The target is the bacterial large ribosomal subunit protein uL22: MEAKAVARYIRMAPRKSRVIVDLIRGKYVDEAMETLRFTGRRAAGPVQKVLASAIANAKVKFDAKVDILYIKEAFVDKGPTLRRFMPRAMGRATRINKMTSHITVVVAERQ

The starting antibody Fv, with each chain numbered sequentially: VH: EVQLVESGGGLVQPGKSLKLSCEASGFTFSKYYMHWVRQAPGRGLESVAYISSDGSIIKYADAVKGRFTVSRDNAKNLLFLQMNILKSEDTAMYYCARIHRSKAYWGQGTMVTVSS VL: DIQMTQSPSSLPASLGDRVTINCQASQDVYFFLNWYQQKPGKAPKLLIYYADNLADGVPSRFSGSGSGRDSSFTISSLESEDIGSYYCQQGYGGYITFGPGTKLEIK

In silico complex, binder last:
């Protein structure tokens, strides 16, 4: 049995988010949380929240034993690019593109 | 059987230094992050220091930052706490602990008394 | 750092009582909360790990609940051997902090 959580529209470039999910893939969830807490990167926060949601989902779905949960899958999809405008002289604005990410974490019990 | 044995405690004057050791046996020491926890007489438990399995992540309680240094020797199964610039409020029983998932193992403690 | 509080600080109770101790964290610690019992002169003993799991050999009258910032610990029917101090401990991300403790006494 496995459980999944997804965070959509995270205001973070997919490449930055992927660095973080790559650090935790395959780890037990407690080791993953340690890694995320101490990495110091901005993208760790959203990944921690998604992981916590996946753990909660596993406890609800199949009464998961948290000490044997591991990260079976972790990946980032590119979300829509958010367009922003920076004010400029003479009433014009410059378009600034801000990327978003969808972060998925799947946990399962390790045998 | 998991065993943790602290040593190096004693009576010291304020401003002096003391080094605590913890010898680990009965488990693969290099696989586990370790803790130093202290308890002043009649008081509660206070975490002092944390060190990851390979020593790459180290954290300290605010009260001891800059004065205490945790280290480990994975080849010798030893955990250390170097305590510099000791203060009377550092007087406590000092425990070496492995707290991991469903298990918590504590040593017997070594008493440190900082007094003039 | 994550600050932990406990209430009450001292708890007189009668044998057979249902006893509840509360713990609060200054930030979300998710499931990573443990409960310990400490007898005078002894090292702490783990009772509950990851909020609601009994440690091995711990009687079923002990239980834990809660998550996030708020957790509780319950003894369903107090026995004389349950006298001692009780501590909550957050373990979010490996670095730990303890609550100030609750001294449980038979009145």
């Amino acid at each position: 049995m496995e459980a999944k959580a997804v965070a959509r529209y995270i205001r973070m470039a997919p490449r930055k988010s992927r660095v973080i999910v790559d650090l935790i893939r395959g780890k037990y969830v407690d080791e993953a949380m340690e890694t995320l807490r101490f990495t110091g990167r901005r993208a760790a926060g959203p990944v921690q929240k998604v992981l916590a949601s996946a753990i909660a989902n596993a406890k609800v779905k199949f009464d998961a034993k948290v000490d044997i949960l591991y990260i079976k899958e972790a990946f980032v999809d590119k979300g829509p690019t958010l367009r922003r405008f920076m004010p400029r002289a003479m009433g014009r604005a410059t378009r600034i593109n801000k990327m978003t990410s969808h972060i998925t974490v799947v946990v399962a019990e390790r045998q | 059987e998991v065993q943790l044995v602290e040593s190096g405690g004693g009576l010291v004057q304020p401003g002096k230094s003391l080094k605590l050791s913890c010898e680990a046996s009965g488990f693969t020491f290099s696989k586990y992050y370790m803790h130093w926890v202290r308890q002043a007489p009649g008081r509660g438990l206070e975490s002092v220091a944390y060190i990851s399995s390979d020593g790459s992540i180290i954290k300290y309680a605010d009260a001891v930052k800059g004065r205490f240094t945790v280290s480990r020797d994975n080849a010798k199964n030893l955990l250390f706490l170097q305590m510099n610039i000791l203060k009377s409020e550092d007087t406590a029983m000092y425990y070496c602990a492995r707290i991991h998932r469903s298990k918590a193992y504590w040593g017997q403690g070594t008493m440190v008394t900082v007094s003039s | 750092d994550i600050q932990m509080t406990q209430s009450p600080s001292s708890l007189p109770a009668s044998l057979g009582d249902r006893v509840t101790i509360n713990c609060q964290a200054s930030q979300d610690v998710y499931f990573f909360l443990n409960w310990y019992q400490q007898k005078p002169g002894k090292a702490p003993k783990l009772l509950i790990y990851y909020a609601d799991n009994l440690a091995d050999g711990v009687p079923s009258r002990f239980s834990g609940s809660g998550s996030g910032r708020d957790s509780s610990f319950t003894i369903s029917s107090l026995e004389s051997e349950d006298i001692g101090s009780y501590y909550c401990q957050q373990g979010y991300g490996g670095y730990i902090t303890f609550g100030p403790g609750t001294k449980l006494e038979i009145k």

All structures and binding outcomes here are computed predictions, and none comes from an assay.

## Trial 1: four light-chain aromatics

Light Phe31 goes to His, Tyr50 to Val, Tyr92 to Leu and Tyr95 to Leu. Predicted binding is reduced. Light Val50 still touches target Val66 but loses the tyrosine's hydrogen bond to Asp30 and its packing on Asp67. Light Leu92 stays against target Arg37 without the hydrogen bond to Gln48, and light His31 leaves target Ile55 for Lys59. Light 95 hardly reaches the target either way. Lost ring surface and hydroxyls probably share the blame.

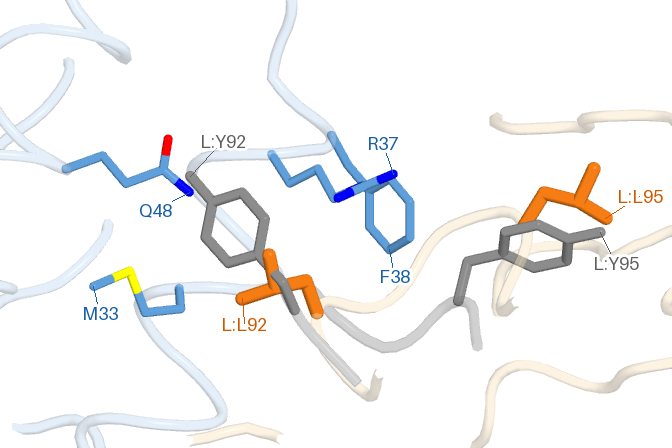
Light Tyr92 to Leu and Tyr95 to Leu, with old side chains gray, new ones orange, and target Met33, Arg37, Phe38 and Gln48 blue. These views use one predicted model apiece and draw its polar contacts as dashes; the description keeps to bonds found in a majority of the models.

## Trial 2: heavy 33

Heavy Tyr33, in CDR-H1, goes to Ile. The replacement is predicted to be helpful and is carried forward. The tyrosine only grazes target Glu34 and the isoleucine makes no steady target contact, so the contacts do not explain the gain.

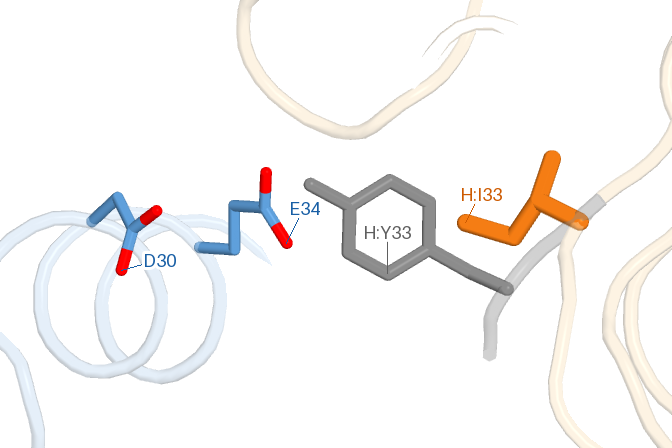
Heavy Tyr33 to Ile, with target Asp30 and Glu34.

## Trial 3: heavy 57, light 32 and 92

Heavy Ile57 goes to Arg, light Phe32 to Leu and light Tyr92 to Phe. The set comes out ahead in the prediction, and all three are kept. Light Phe92, in CDR-L3, gives up the tyrosine's hydrogen bonds but packs on target Met33 as well as Arg37 and Gln48. Light Leu32 keeps target Met33 and lets go of Asp30. Heavy Arg57 lies against target Phe38 as the isoleucine did. Better hydrophobic cover for the methionine is plausible, though no replacement is tested alone.

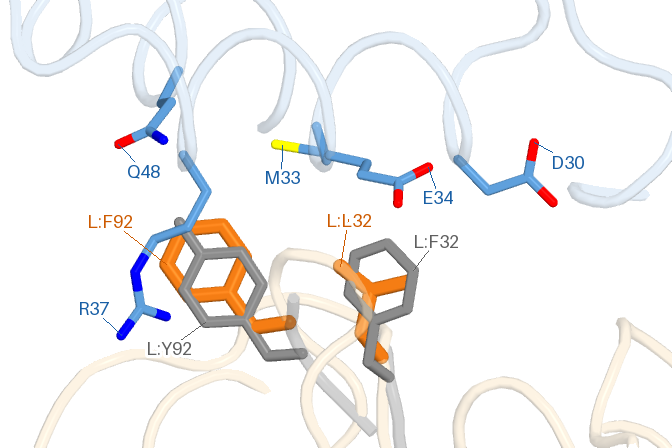
Light Tyr92 to Phe and Phe32 to Leu, with target Asp30, Met33, Glu34, Arg37 and Gln48.

## Trial 4: heavy 50, light 32, 49 and 50

Heavy Tyr50 goes to Gly, while light Leu32 goes to His, Tyr49 to Gln and Tyr50 to Phe. Predicted binding is greatly reduced from the best design so far. Three tyrosine hydrogen bonds to target carboxylates disappear: heavy 50 to Glu34, light 49 to Asp67 and light 50 to Asp30. Heavy 50 and 57 both lose target Phe38. Light His32 gains a hydrogen bond to the target Asp30 backbone, apparently too little to compensate.

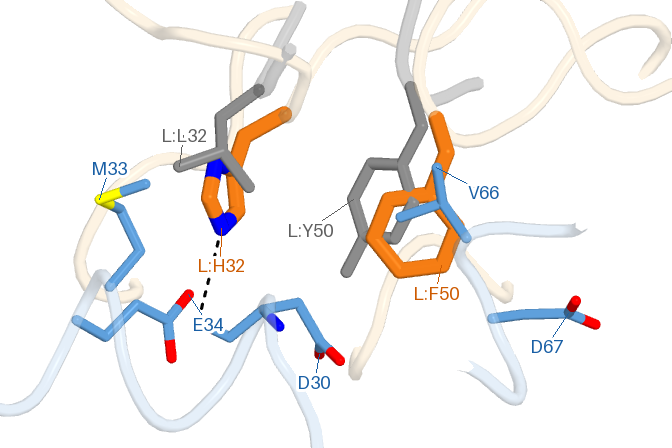
Light Tyr50 to Phe and Leu32 to His, with target Asp30, Met33, Glu34, Val66 and Asp67.

## Trial 5: light 30, 49, 50 and 93

Light Tyr30 goes to Phe, Tyr49 to Phe, Tyr50 to Ser and Gly93 to Ala. This design is far inferior by the score. Light Ser50 has a hydroxyl but seems too short to deliver it to target Asp30, and touches only Val66. Light Phe49 packs on target Asp67 without a hydrogen bond, and heavy Tyr50 loses its bond to target Glu34. Light Phe30 adds target Gln48, while light Ala93 barely meets the target. The missing hydrogen bonds are the likelier cost.

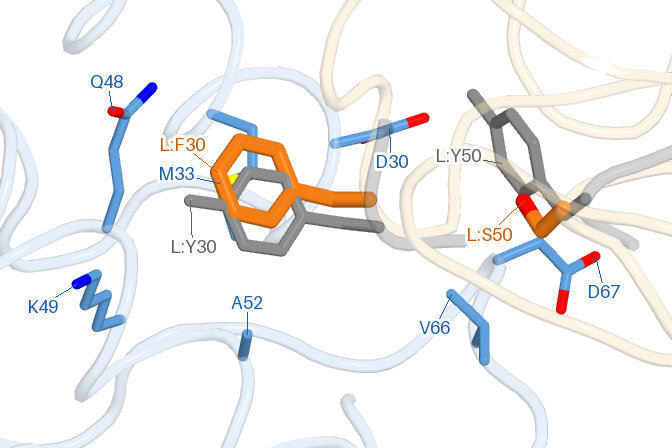
Light Tyr30 to Phe and Tyr50 to Ser, with target Asp30, Gln48, Ala52 and Val66.

## Trial 6: light 49

Light Tyr49, a framework residue, goes to Asn. The replacement is predicted to be harmful. The tyrosine both packs on and hydrogen-bonds to Asp67 in a target loop, which the shorter asparagine scarcely reaches. Heavy Ser102 picks up hydrogen bonds to that aspartate, but in this setting they seem a poor substitute.

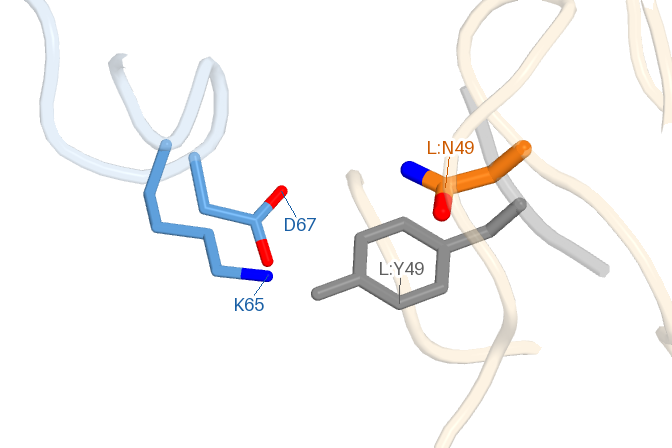
Light Tyr49 to Asn, with target Lys65 and Asp67.

## Trial 7: heavy 33 and 53, light 32

Heavy Ile33 goes to Gly, heavy Ser53 to Asp and light Leu32 to Tyr. The trio falls far behind in the prediction. Neither new heavy residue holds a target contact. Light Tyr32 packs on target Asp30 and Met33, but light Tyr30 loses target Met33 and light Phe31 loses target Val29 and Asp30. The larger ring may disturb CDR-L1, or glycine may loosen CDR-H1; the trial cannot separate these.

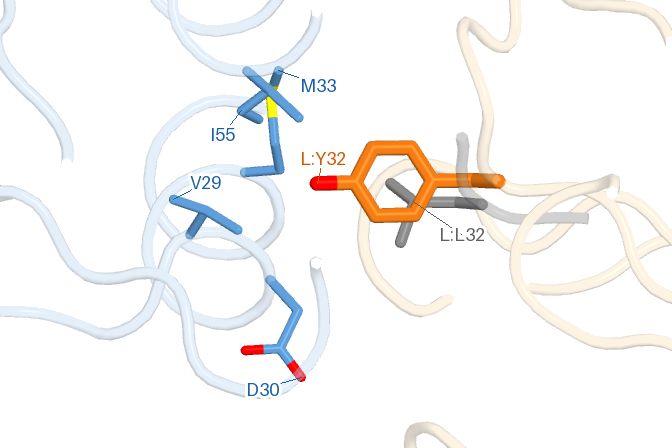
Light Leu32 to Tyr, with target Val29, Asp30, Met33 and Ile55.

## Trial 8: light 50

Light Tyr50, in CDR-L2, goes to Asp. Predicted binding is sharply reduced. The complex can no longer be modelled with confidence, so there are no new contacts to read. The tyrosine donates a hydrogen bond to target Asp30 and covers Val66. Aspartate would remove the donor and the ring while putting negative charge near target Asp30 and Asp67, a likely source of repulsion.

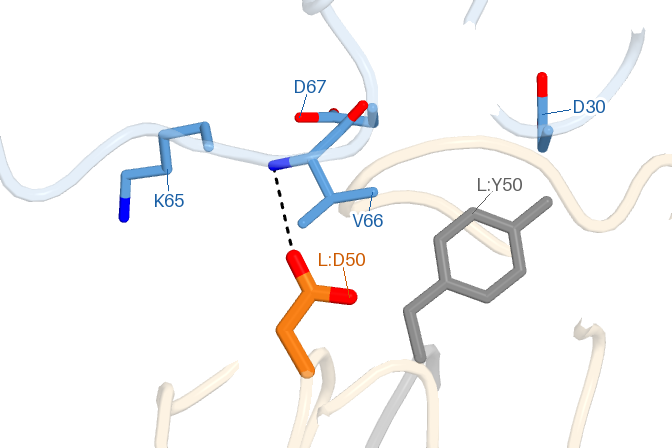
Light Tyr50 to Asp, with target Asp30, Lys65, Val66 and Asp67.

## Trial 9: heavy 57, light 49, 92 and 93

Heavy Arg57 goes to Tyr, and light Tyr49 to Arg, Phe92 to Ser and Gly93 to Pro. The combination is inferior by the score. Light Ser92 abandons target Met33, Arg37 and Gln48, and both heavy 57 and heavy Tyr50 come off target Phe38. Light Arg49 makes no steady contact with target Asp67, despite the complementary charge. Light Pro93 packs on target Asp30 and Glu34, which probably cannot repay so much lost packing.

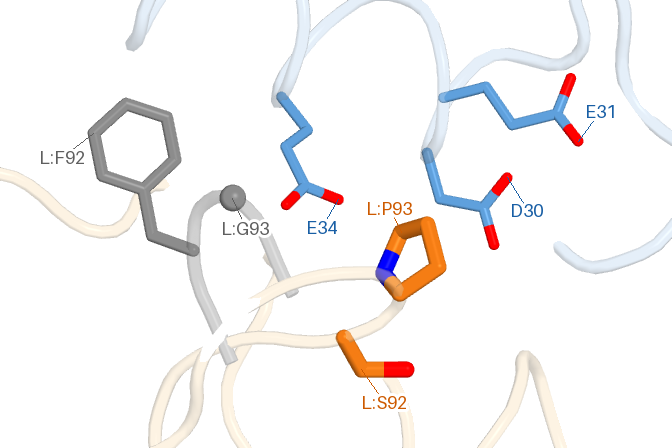
Light Gly93 to Pro and Phe92 to Ser, with the old binder laid onto the new pose beside target Asp30, Glu31 and Glu34.

## Trial 10: heavy 50, light 52 and 92

Heavy Tyr50 goes to His, light Asp52 to Ala and light Phe92 to Trp. Together they are predicted to be very harmful. Light Trp92 touches the same target residues as the phenylalanine. Heavy His50, however, loses target Glu34 and Phe38, and light Ala52 cannot form the salt bridge to target Lys59. Those two losses are the more obvious suspects.

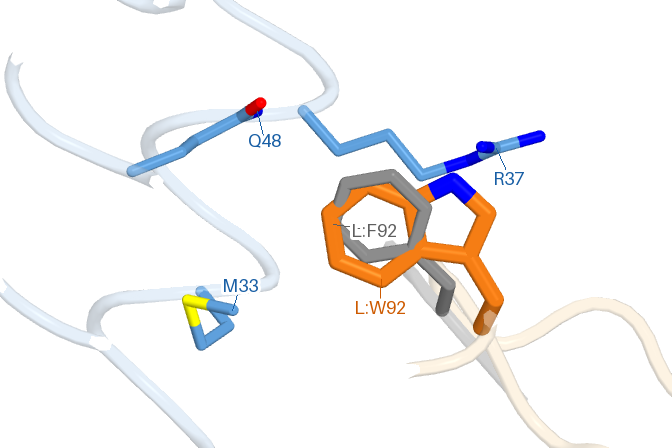
Light Phe92 to Trp, with target Met33, Arg37 and Gln48.

## Trial 11: heavy 102, light 32 and 49

Heavy Ser102 goes to Gly, light Leu32 to Phe and light Tyr49 to Asn. Predicted binding is improved, and this becomes the best design so far. Light Phe32 again spans target Asp30 and Met33, while light Asn49 and heavy Gly102 have no steady target contact. Heavy Arg101 trades its salt bridges with target Asp30 and Glu31 for packing on Asp30 and a hydrogen bond to the Asp67 backbone. Since light Asn49 alone is predicted to be harmful, its partners appear to offset or change its effect, perhaps because glycine lets CDR-H3 settle differently.

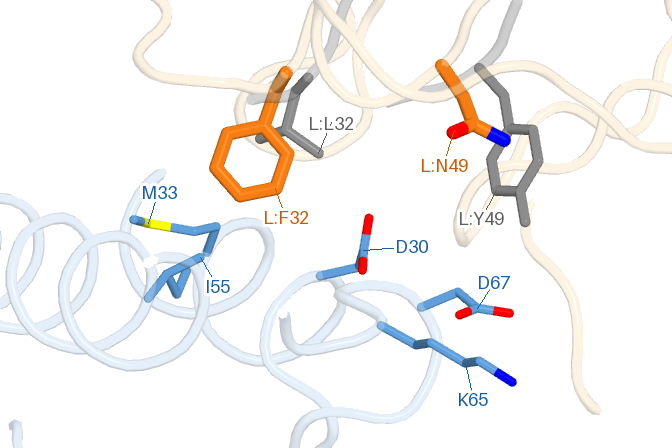
Light Leu32 to Phe and Tyr49 to Asn, with target Asp30, Met33, Ile55 and Asp67.

## Trial 12: heavy 100, light 30, 31 and 33

Heavy His100 goes to Phe, and light Tyr30 to Phe, Phe31 to Leu and Leu33 to Tyr. The result is superior by the score, and all four carry forward. Heavy Phe100 packs on target Asp30 as well as Glu31. Light Phe30 extends from target Ala52 to Gln48 and Lys49, whose side chains offer nonpolar stems. Light Leu31 leaves target Ala52 and Ala56 and bridges Ile55 and Val66, a natural aliphatic match. Light Tyr33 has no steady target contact. Better-fitting packing probably helps, but the credit cannot be divided.

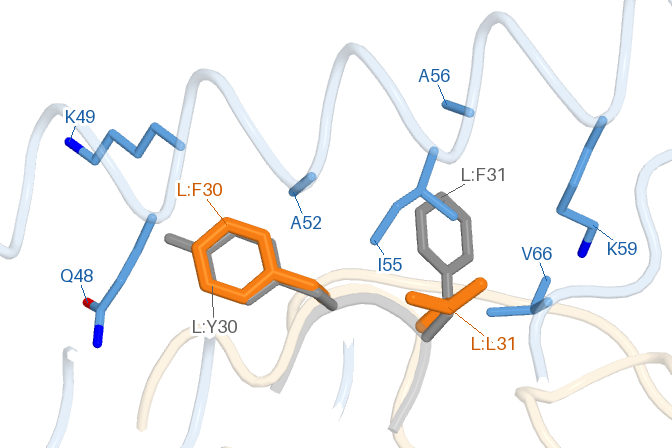
Light Phe31 to Leu and Tyr30 to Phe, with target Gln48, Lys49, Ala52, Ile55 and Val66.

## Trial 13: heavy 100, light 31 and 92

Heavy Phe100 goes to His, light Leu31 to Phe and light Phe92 to Tyr. These returns to the starting residues come out behind in the prediction. Each drops a packing partner: heavy 100 loses target Asp30, light 31 loses target Val66 and light 92 loses target Met33. Light Tyr92 regains its hydrogen bond to target Gln48, which suggests that this bond is worth less than the combined packing.

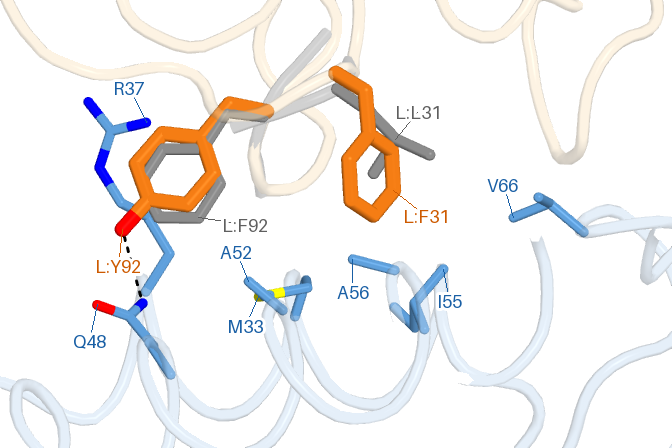
Light Phe92 to Tyr and Leu31 to Phe, with target Met33, Arg37, Gln48, Ile55 and Val66.

## Trial 14: heavy 103

Heavy Lys103, in CDR-H3, goes to Arg. Predicted binding is essentially unchanged, and the lysine stays. Arginine turns a glancing contact with target Asp67 into a salt bridge. Such a pair may gain little once the cost of shedding water and ordering a long side chain is paid.

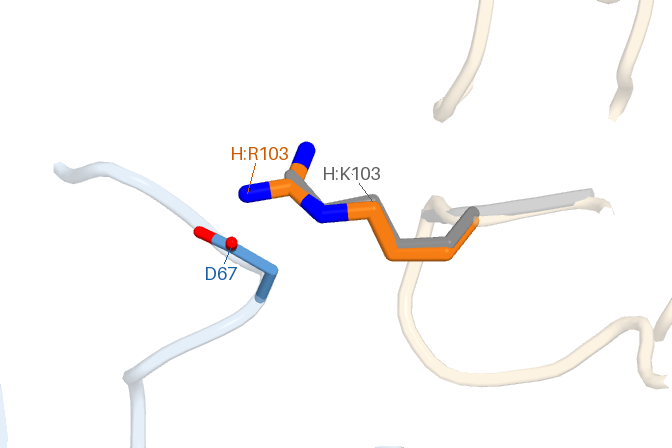
Heavy Lys103 to Arg, with target Asp67.

## Trial 15: heavy 102, light 31 and 32

Heavy Gly102 goes to Ser, light Leu31 to Phe and light Phe32 to Ala. The set is predicted to be strongly harmful. Light Ala32 no longer reaches target Met33, light Phe31 shifts from target Ile55 and Val66 to Ala56 and Lys59, and light Phe92 loses its packing on target Arg37. Heavy Ser102 gains a hydrogen bond to target Asp67 and heavy Arg101 a salt bridge to target Glu31. Again, polar gains seem unable to replace hydrophobic fit.

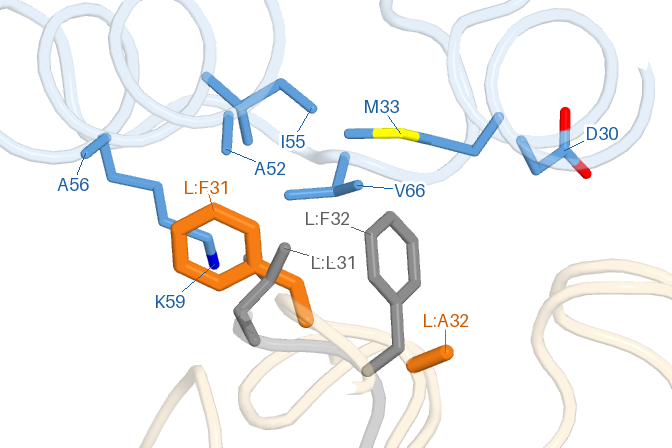
Light Leu31 to Phe and Phe32 to Ala, with target Met33, Ile55, Ala56, Lys59 and Val66.

## Trial 16: both 50s and light 92

Heavy Tyr50 and light Tyr50 each go to Phe, and light Phe92 to Gln. The design comes out far behind in the prediction. Without its hydroxyl, heavy 50 only brushes target Glu34 and leaves Phe38. Light Phe50 keeps target Val66 and Asp67 but loses Asp30. This suggests that the hydroxyls hold the rings in place, although light Gln92 also gives up packing on target Gln48 and a backbone hydrogen bond to Arg37.

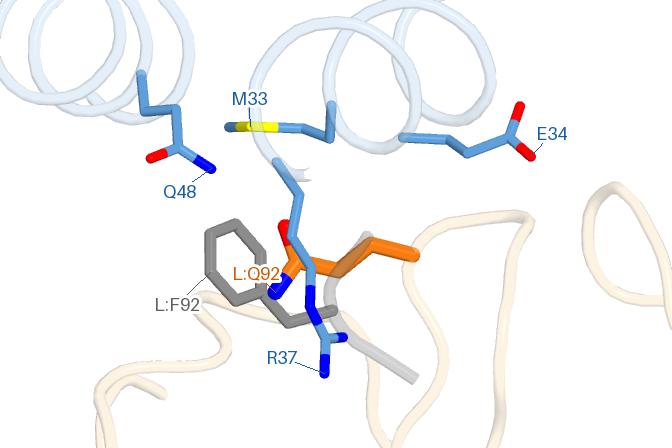
Light Phe92 to Gln, with target Met33, Glu34, Arg37 and Gln48.

## Trial 17: heavy 33, light 50 and 52

Heavy Ile33 goes to Arg, light Tyr50 to Leu and light Asp52 to Ser. Predicted binding is reduced. Heavy Arg33 forms salt bridges with target Asp30 and Glu34, but heavy Arg57 loses its own to Glu34, so the gain may be partly an exchange. Light Leu50 leaves target Asp30 and Asp67, resting on Lys59 and Val66. Light Ser52 offers target Lys59 only a neutral hydrogen bond in place of a charge pair.

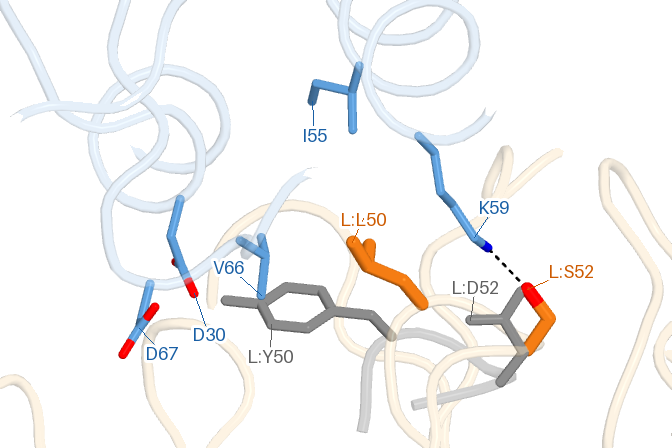
Light Tyr50 to Leu and Asp52 to Ser, with target Asp30, Lys59, Val66 and Asp67.

## Trial 18: heavy 53, light 32, 52 and 96

Heavy Ser53 goes to Asp, and light Phe32 to Asn, Asp52 to Ser and Ile96 to Leu. This variant is greatly inferior by the score. It has no reliable modelled placement, so only the old contacts offer clues. The replacements remove the ring against target Met33 and the charge paired with target Lys59, and either could matter. Heavy Ser53 and light Ile96 have no steady target contacts to lose.

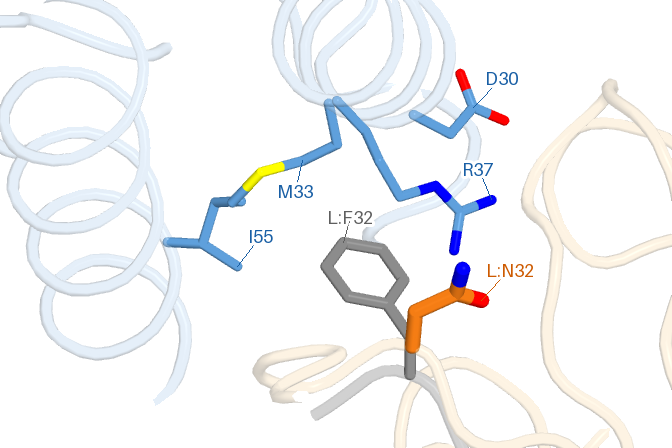
Light Phe32 to Asn, with target Asp30, Met33, Arg37 and Ile55.

## The overall best design

The design from trial 12 is the overall best, far ahead of the start in the prediction and with a confidently modelled interface. It carries heavy Ile33, Arg57, Phe100 and Gly102, and light Phe30, Leu31, Tyr33, Asn49 and Phe92.

Its sequence: VH: EVQLVESGGGLVQPGKSLKLSCEASGFTFSKYIMHWVRQAPGRGLESVAYISSDGSRIKYADAVKGRFTVSRDNAKNLLFLQMNILKSEDTAMYYCARIFRGKAYWGQGTMVTVSS VL: DIQMTQSPSSLPASLGDRVTINCQASQDVFLFYNWYQQKPGKAPKLLINYADNLADGVPSRFSGSGSGRDSSFTISSLESEDIGSYYCQQGFGGYITFGPGTKLEIK

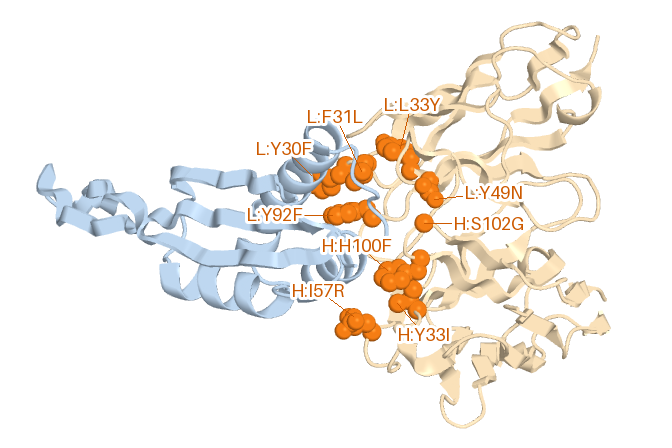
The whole final complex, with the target pale blue, the binder pale orange and the side chains that differ from the start as orange spheres.

## What this target wants

The predictions favor tyrosines that both pack and hydrogen-bond to the target's acidic helix: light Tyr50 to target Asp30, and heavy Tyr50 to target Glu34 beside Phe38. Every trial replacing either comes out behind, though only light Tyr50 is tested alone.

Around them, the predictions favor fitted hydrophobic side chains: Phe or Leu at light 32 on target Met33, light Phe92 across target Met33, Arg37 and Gln48, light Leu31 between target Ile55 and Val66, and light Phe30 along target Gln48, Lys49 and Ala52. Heavy Phe100 covers target Asp30 and Glu31, with heavy Arg101 nearby on target Tyr28 and the Asp67 backbone. The best design also pairs heavy Arg57 with target Glu34 and light Asp52 with target Lys59. Most of these preferences rest on grouped replacements.

The predictions argue against negative charge at light 50, small or polar residues at light 32 and 92, and giving up packing to gain an extra hydrogen bond or salt bridge.